# Substitutions in a minibinder against a Flavobacterium CHAD domain-containing protein

The target is a CHAD domain-containing protein from Flavobacterium.

Target sequence: MRSCSESIYRIKVTNAEKLLTLLKENSSYLPENCKAVISELETTITIIKTQNTAVHLKKQLYSDAVENLKRIFIKRDDAIRKRLSGIGAFIKECFGKTSREALSISDSISQIRGANRIHNVGNSSIENNINQAYLSYTSQIQLFSSVITSLENLKNTYTPFDETLSILALKAIKKEAIQANDTVITIYSEYLLLKNSRAKACTRLSELTQEIKSMVKATSTIRKTEFRLIKNLKI

Starting binder sequence: GDSDDELEELADILMFIILAMDRGNYTLASQLIEVFEDQAAEYEADHDSDDEPFQILKSMLRRVKRALKSQ

Predicted structure:
Amino acid sequence: MRSCSESIYRIKVTNAEKLLTLLKENSSYLPENCKAVISELETTITIIKTQNTAVHLKKQLYSDAVENLKRIFIKRDDAIRKRLSGIGAFIKECFGKTSREALSISDSISQIRGANRIHNVGNSSIENNINQAYLSYTSQIQLFSSVITSLENLKNTYTPFDETLSILALKAIKKEAIQANDTVITIYSEYLLLKNSRAKACTRLSELTQEIKSMVKATSTIRKTEFRLIKNLKI
Amino acid sequence: GDSDDELEELADILMFIILAMDRGNYTLASQLIEVFEDQAAEYEADHDSDDEPFQILKSMLRRVKRALKSQ
Repeated sequence: MRSCSESIYRIKVTNAEKLLTLLKENSSYLPENCKAVISELETTITIIKTQNTAVHLKKQLYSDAVENLKRIFIKRDDAIRKRLSGIGAFIKECFGKTSREALSISDSISQIRGANRIHNVGNSSIENNINQAYLSYTSQIQLFSSVITSLENLKNTYTPFDETLSILALKAIKKEAIQANDTVITIYSEYLLLKNSRAKACTRLSELTQEIKSMVKATSTIRKTEFRLIKNLKI
Repeated sequence: GDSDDELEELADILMFIILAMDRGNYTLASQLIEVFEDQAAEYEADHDSDDEPFQILKSMLRRVKRALKSQ
């Protein structure tokens, strides 16, 4: 059930709840050995309903975590990309536009900006492009670390007036970016684990449904109308 | 879903296995390997096992599992 849409899981729960209602309304006509299977059906429905809510929450948390990465890199007034412009300007002013120092830092800044674009180009039957924002930011953190190291090697000649461009401030926002990226990894991994657990529960739901339908089919005491309603529910 | 969506999810899981290993989270990597194997089994049930993209993903998982054992 790997590619099932969220609506399919909601439909399965709805139909299983209809089945449960029909079984409870006709409980006096059902075999005694059916009660344990019906009890497990009810429990499994509750588990899947909880999992549907948890999947929805995880998707929202993932979206929020990715937005936080975008804030750190792009959207904040003091975002990494905005600081890179200030760094570039300082180095060009202090060392000259054609200096080795200015060309090296400009190259690193260009690579950070190009990393985002490169991930949008790949196209294969194995899609490595899902979560491209996450992968792009991982590369940008690595490149940003290299920029900081280059600035450290300038020692006392790197003295920007803007406090947000200080080595201390750059290391602080890098740490913030690393933590935000780790949060994205964790949330998405938990989402994958949760989806798999739900798929297993839905398989169990189908198995229970088929077992109940077989028991009901073997019973002569349930009315033909109710048997037909039970038989035709697709779970 | 079509087979491309299923292969995309398998590739996604494999990517996160590798990322978990890079972070030293070998417990998470092992859990995600189980997810991959569960979904790969479903894919094989519904598709021709000679599917080249699928075989590439399985080969990559085998290499990742060997790397995990060496940890």

All structures here are computed, so every effect on binding is a prediction rather than a measurement.

1. Q: What does F16A+I56M do? The binder's F16, in helix 1, rests against target N131, I185 and Y188, while its I56, in helix 3, touches target I126. A: The mutant is predicted to bind worse. A16 only grazes target S189 and L192, and M56 finds no steady partner. Losing the ring's hydrophobic contact is a plausible cause, though the two substitutions are not separated here.

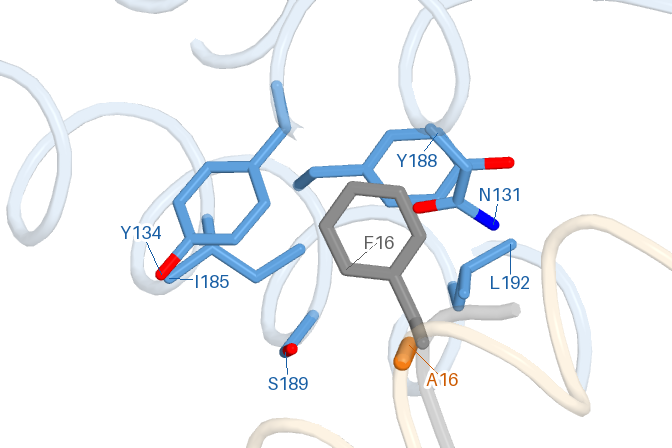
F16A near target N131, I185 and Y188, with the old side chain gray, the new one orange and target residues blue. The close-ups each come from a single predicted structure, whose polar contacts are dashed; the text goes by what most predictions agree on, which may be fewer bonds.

2. Q: What about E6K, which reverses the charge of a helix 1 residue lying against target R2? A: Predicted binding hardly changes, and the parent sequence stays. K6 makes no lasting contact, and binder E9 loses its salt bridge to R2, while binder Q39 gains a hydrogen bond to target N196. The R2 contacts seem dispensable.

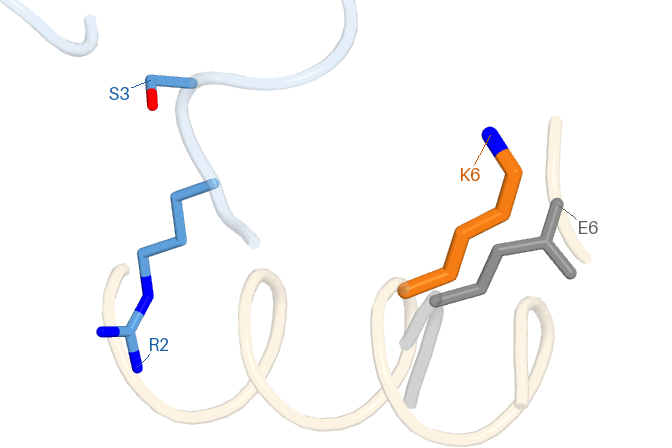
E6K beside target R2 and S3.

3. Q: How does E8Q+D12N fare? In helix 1, E8 has no steady partner, and D12 hydrogen-bonds to target N131. A: The predicted effect is positive, and this becomes the parent sequence. Q8 and N12 only brush target N129 and Y188, respectively, but binder M15, I18 and P53 gain contacts with target A133, Y134 and I126. Neutral amides may sit more easily than acids by this largely uncharged patch, although neither substitution can be credited alone.

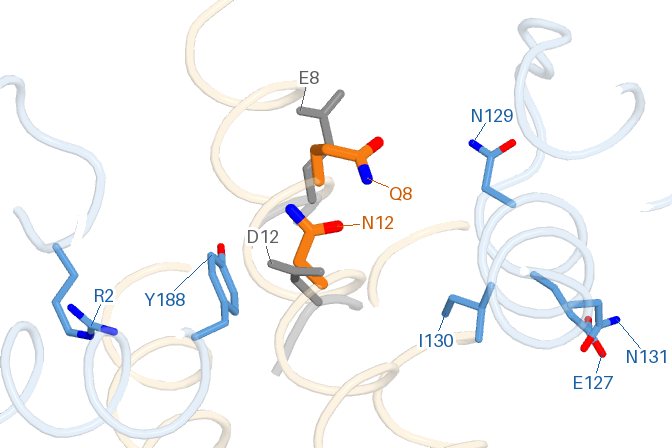
E8Q and D12N near target N129, N131 and Y188.

4. Q: What happens with L14K, where the helix 1 leucine sits against target I130? A: This mutant is expected to be a weaker binder. K14 has no steady target contact, the binder shifts, and the new contacts with A133, Y134 and I126 disappear. A charged side chain is probably a poor substitute for leucine beside a nonpolar isoleucine.

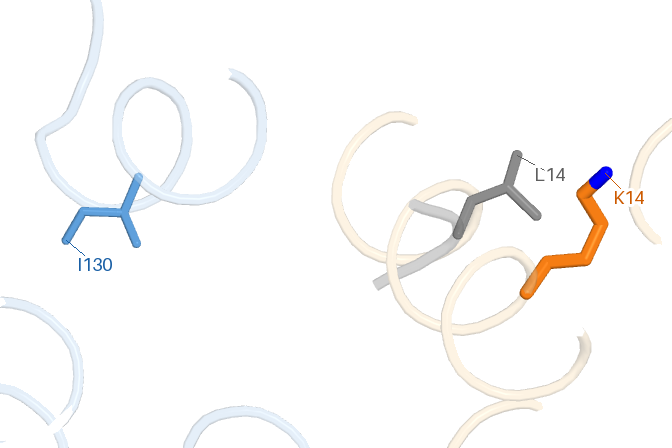
L14K next to target I130.

5. Q: Does E42A+P53E matter? E42, in helix 2, touches target R2, and P53, in helix 3, touches target I126. A: The pair is predicted to be harmless but brings no gain. Neither new residue holds on to the target, while binder L19 picks up target Y134. Both old contacts appear peripheral.

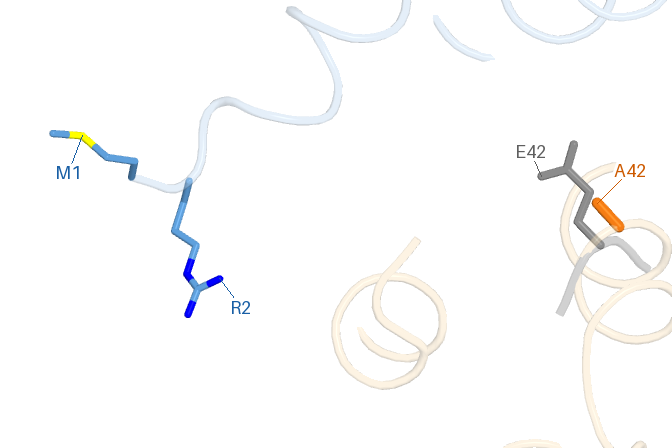
E42A near target M1 and R2.

6. Q: What comes of L19P+E42D? L19, in helix 1, lies against target I185, and E42 against target R2. A: The combination is predicted to be harmful. P19 still touches I185, while D42 loses R2. Since the previous mutant gave up that R2 contact without cost, proline is the likelier culprit: it lacks the backbone NH needed for a helical hydrogen bond.

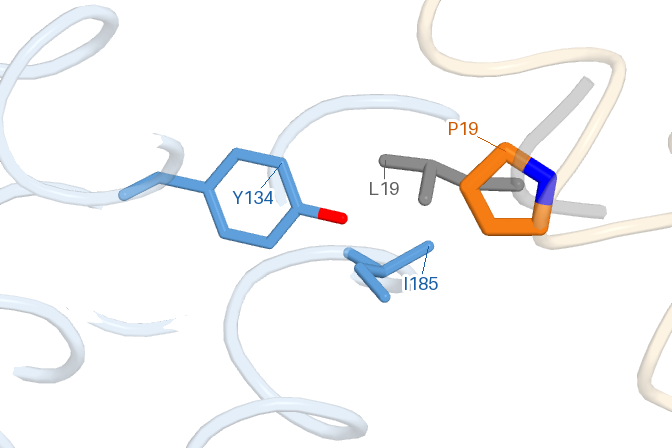
L19P near target Y134 and I185, with the old binder laid onto the new pose.

7. Q: And E9L+Q31F? E9, in helix 1, forms a salt bridge with target K195, and Q31, in helix 2, leans on target L193. A: Predicted binding is worse. L9 meets target Y188 and L192, and F31 meets S189, E190 and L193, but the binder moves, and its I18 and L19 lose target Y134 and I185. The added hydrophobic contact may not repay the lost salt bridge and altered fit.

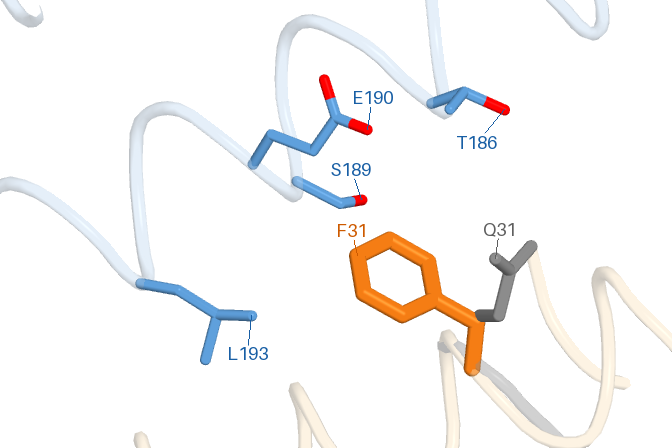
Q31F by target S189, E190 and L193, with the old binder laid onto the new pose.

8. Q: What is the effect of L7I+P53E? L7, in helix 1, and P53 both contact target I126. A: The predicted effect is neutral, so the parent sequence is kept. Both replacements still reach I126, suggesting that this contact tolerates different side chains.

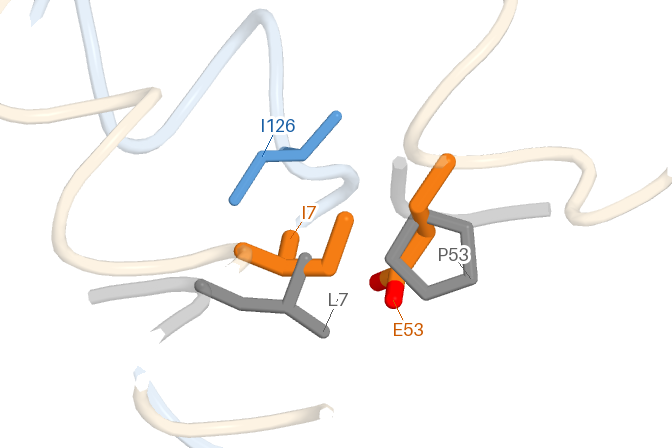
L7I and P53E around target I126.

9. Q: How about I56R, at a helix 3 position now resting on target E127? A: The mutant is expected to bind about as well as the parent sequence. Arginine could pair with glutamate, but R56 only skims E127 and forms no salt bridge, while binder P53 loses target I126. Nearby opposite charges do not guarantee a gain.

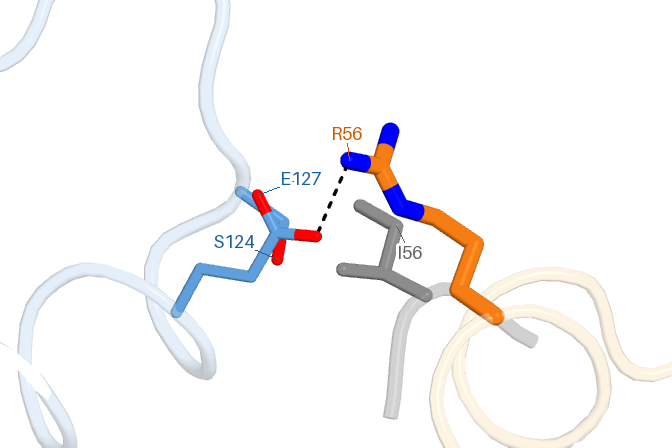
I56R near target S124 and E127.

10. Q: What does F16V do, given that F16 in the parent sequence contacts target I185, Y188 and L192? A: It is predicted to bind better and is carried forward. V16 keeps only Y188, but the binder resettles: its N12 now lies against Y188, and its M15 and L19 against target Y134. Valine may let helix 1 seat more comfortably while still supplying a hydrophobic contact.

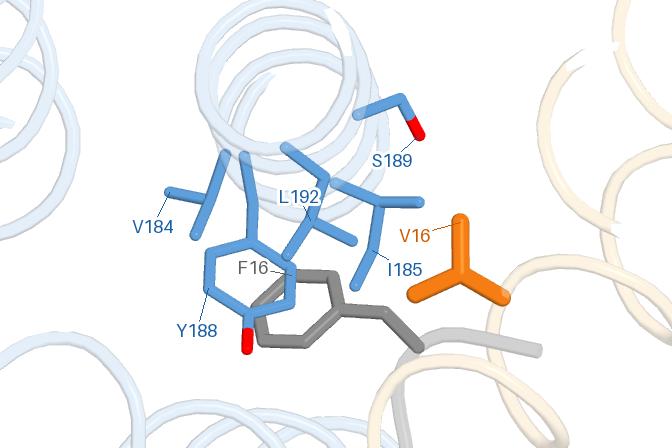
F16V among target I185, Y188 and L192.

11. Q: What follows from D5L+L32Y? D5, in helix 1, has no steady partner, while L32, in helix 2, nestles against target L192 and L193. A: The predicted effect is strongly negative. No reliable binding arrangement emerges, so new contacts cannot be read. A bulky tyrosine with a polar tip may not fit against the two leucines, but D5L could also contribute.

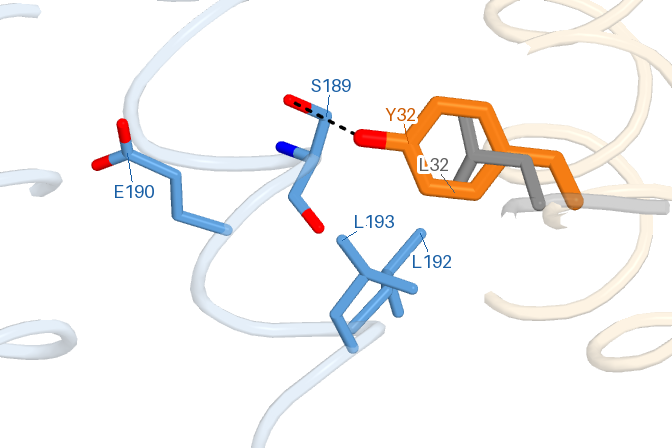
L32Y near target L192 and L193.

12. Q: How does I13Y+M15G turn out? In helix 1, I13 touches target L192, and M15 touches target N131 and Y134. A: This mutant is expected to be a far weaker binder, and its placement on the target is uncertain. Tyrosine might crowd L192, while glycine removes a side chain and tends to destabilize helices. Either or both could be responsible.

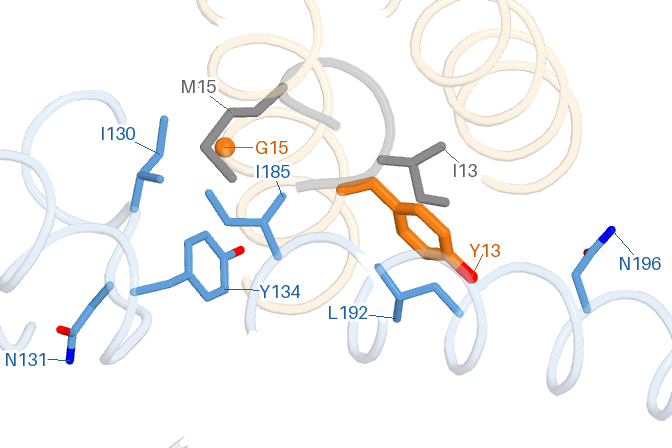
I13Y and M15G near target N131, Y134 and L192.

13. Q: What about V16A, at the helix 1 position that sits against target Y188? A: It is predicted to bind much worse. A16 loses Y188 and merely grazes target S189 and L192, and binder D38 packs less against target N196. Alongside the earlier mutants, this suggests a size preference: alanine is too small to reach Y188, phenylalanine is bulkier than ideal, and valine fits best of the three.

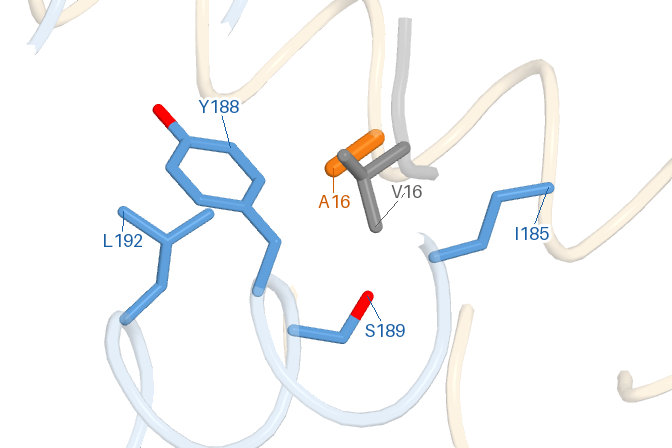
V16A among target Y188, S189 and L192.

14. Q: Does R23K+H47I change anything? R23, in helix 1, forms a salt bridge with target D182, while H47, in a loop, has no steady target contact. A: Binding is predicted to stay about the same, and neither substitution is kept. K23 preserves the salt bridge, and I47 remains unengaged. Either positive side chain seems able to serve D182.

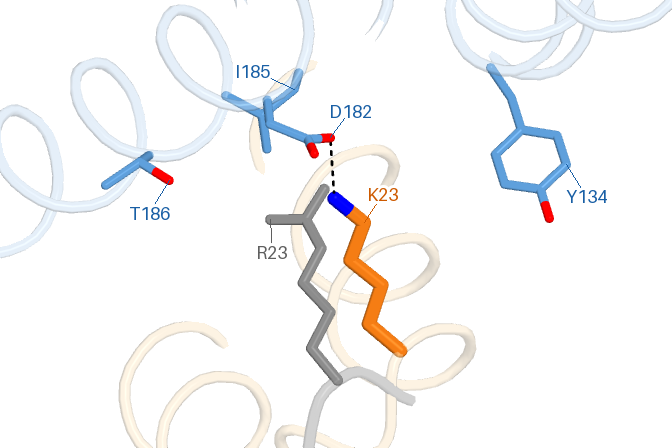
R23K near target Y134 and D182.

15. Q: What happens with E34Q, where the helix 2 glutamate forms a salt bridge with target K200? A: The substitution is predicted to be harmless, with no advantage over the parent sequence. Q34 makes only a glancing contact with K200. Binder D38 also pairs with that lysine, which may explain why one bridge can be spared.

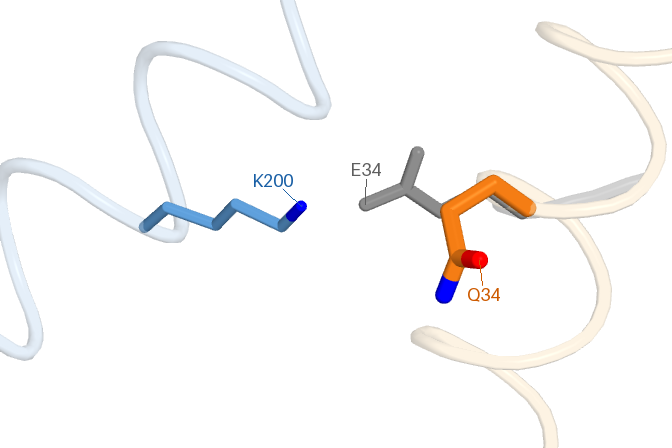
E34Q beside target K200.

16. Q: What does M15F+D22K do? In helix 1, M15 contacts target N131 and Y134, while D22 has no steady partner. A: The pair is predicted to be helpful and becomes the parent sequence. F15 keeps both contacts and adds target L135, and binder N12 gains a hydrogen bond to the backbone of target N128. The ring probably covers this patch more fully. K22 has no steady partner either, but an indirect contribution cannot be excluded.

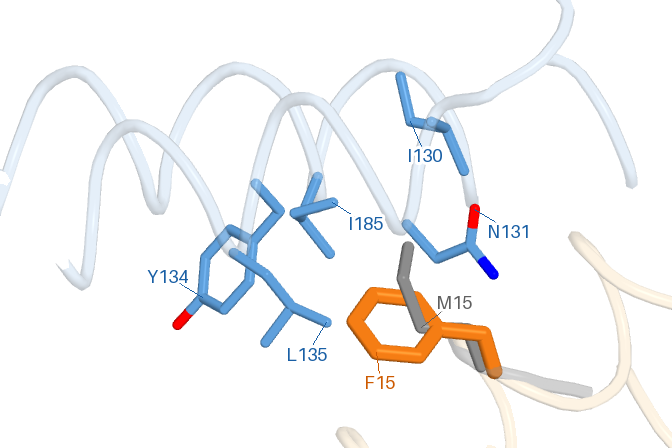
M15F against target N131, Y134 and L135.

The best design carries E8Q+D12N+M15F+F16V+D22K. It is predicted to bind far better than the starting binder, with a confidently modeled interface.

Final binder sequence: GDSDDELQELANILFVIILAMKRGNYTLASQLIEVFEDQAAEYEADHDSDDEPFQILKSMLRRVKRALKSQ

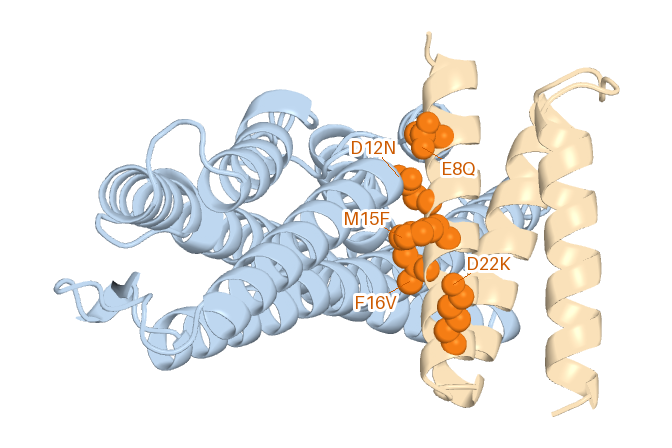
The final complex, with the target pale blue, the binder pale orange and side chains that differ from the start shown as orange spheres.

The predictions favor a binder whose first two helices present well-sized hydrophobic side chains to this target. In helix 1, that means valine at 16 against target Y188, phenylalanine at 15 against N131, Y134 and L135, and leucine at 19 against Y134 and I185. Binder I13 and L32 cover target L192, while L32, Q31 and V35 cover L193.

Around that core, the favored design has neutral amides at 8 and 12, which hydrogen-bond to target N129, Y188 and the N128 backbone. It also has a positive residue at 23 for target D182, and acids at 9 and 38 for K195 and K200. Binder positions 6, 34, 42, 53 and 56 look more forgiving.

The clearest substitutions to avoid are alanine at 16 and lysine at 14. Proline at 19, glycine at 15, tyrosine at 13 or 32, and E9L+Q31F also appear in mutants predicted to bind worse, though only as paired substitutions. Overall, the predictions favor good fit over added bulk.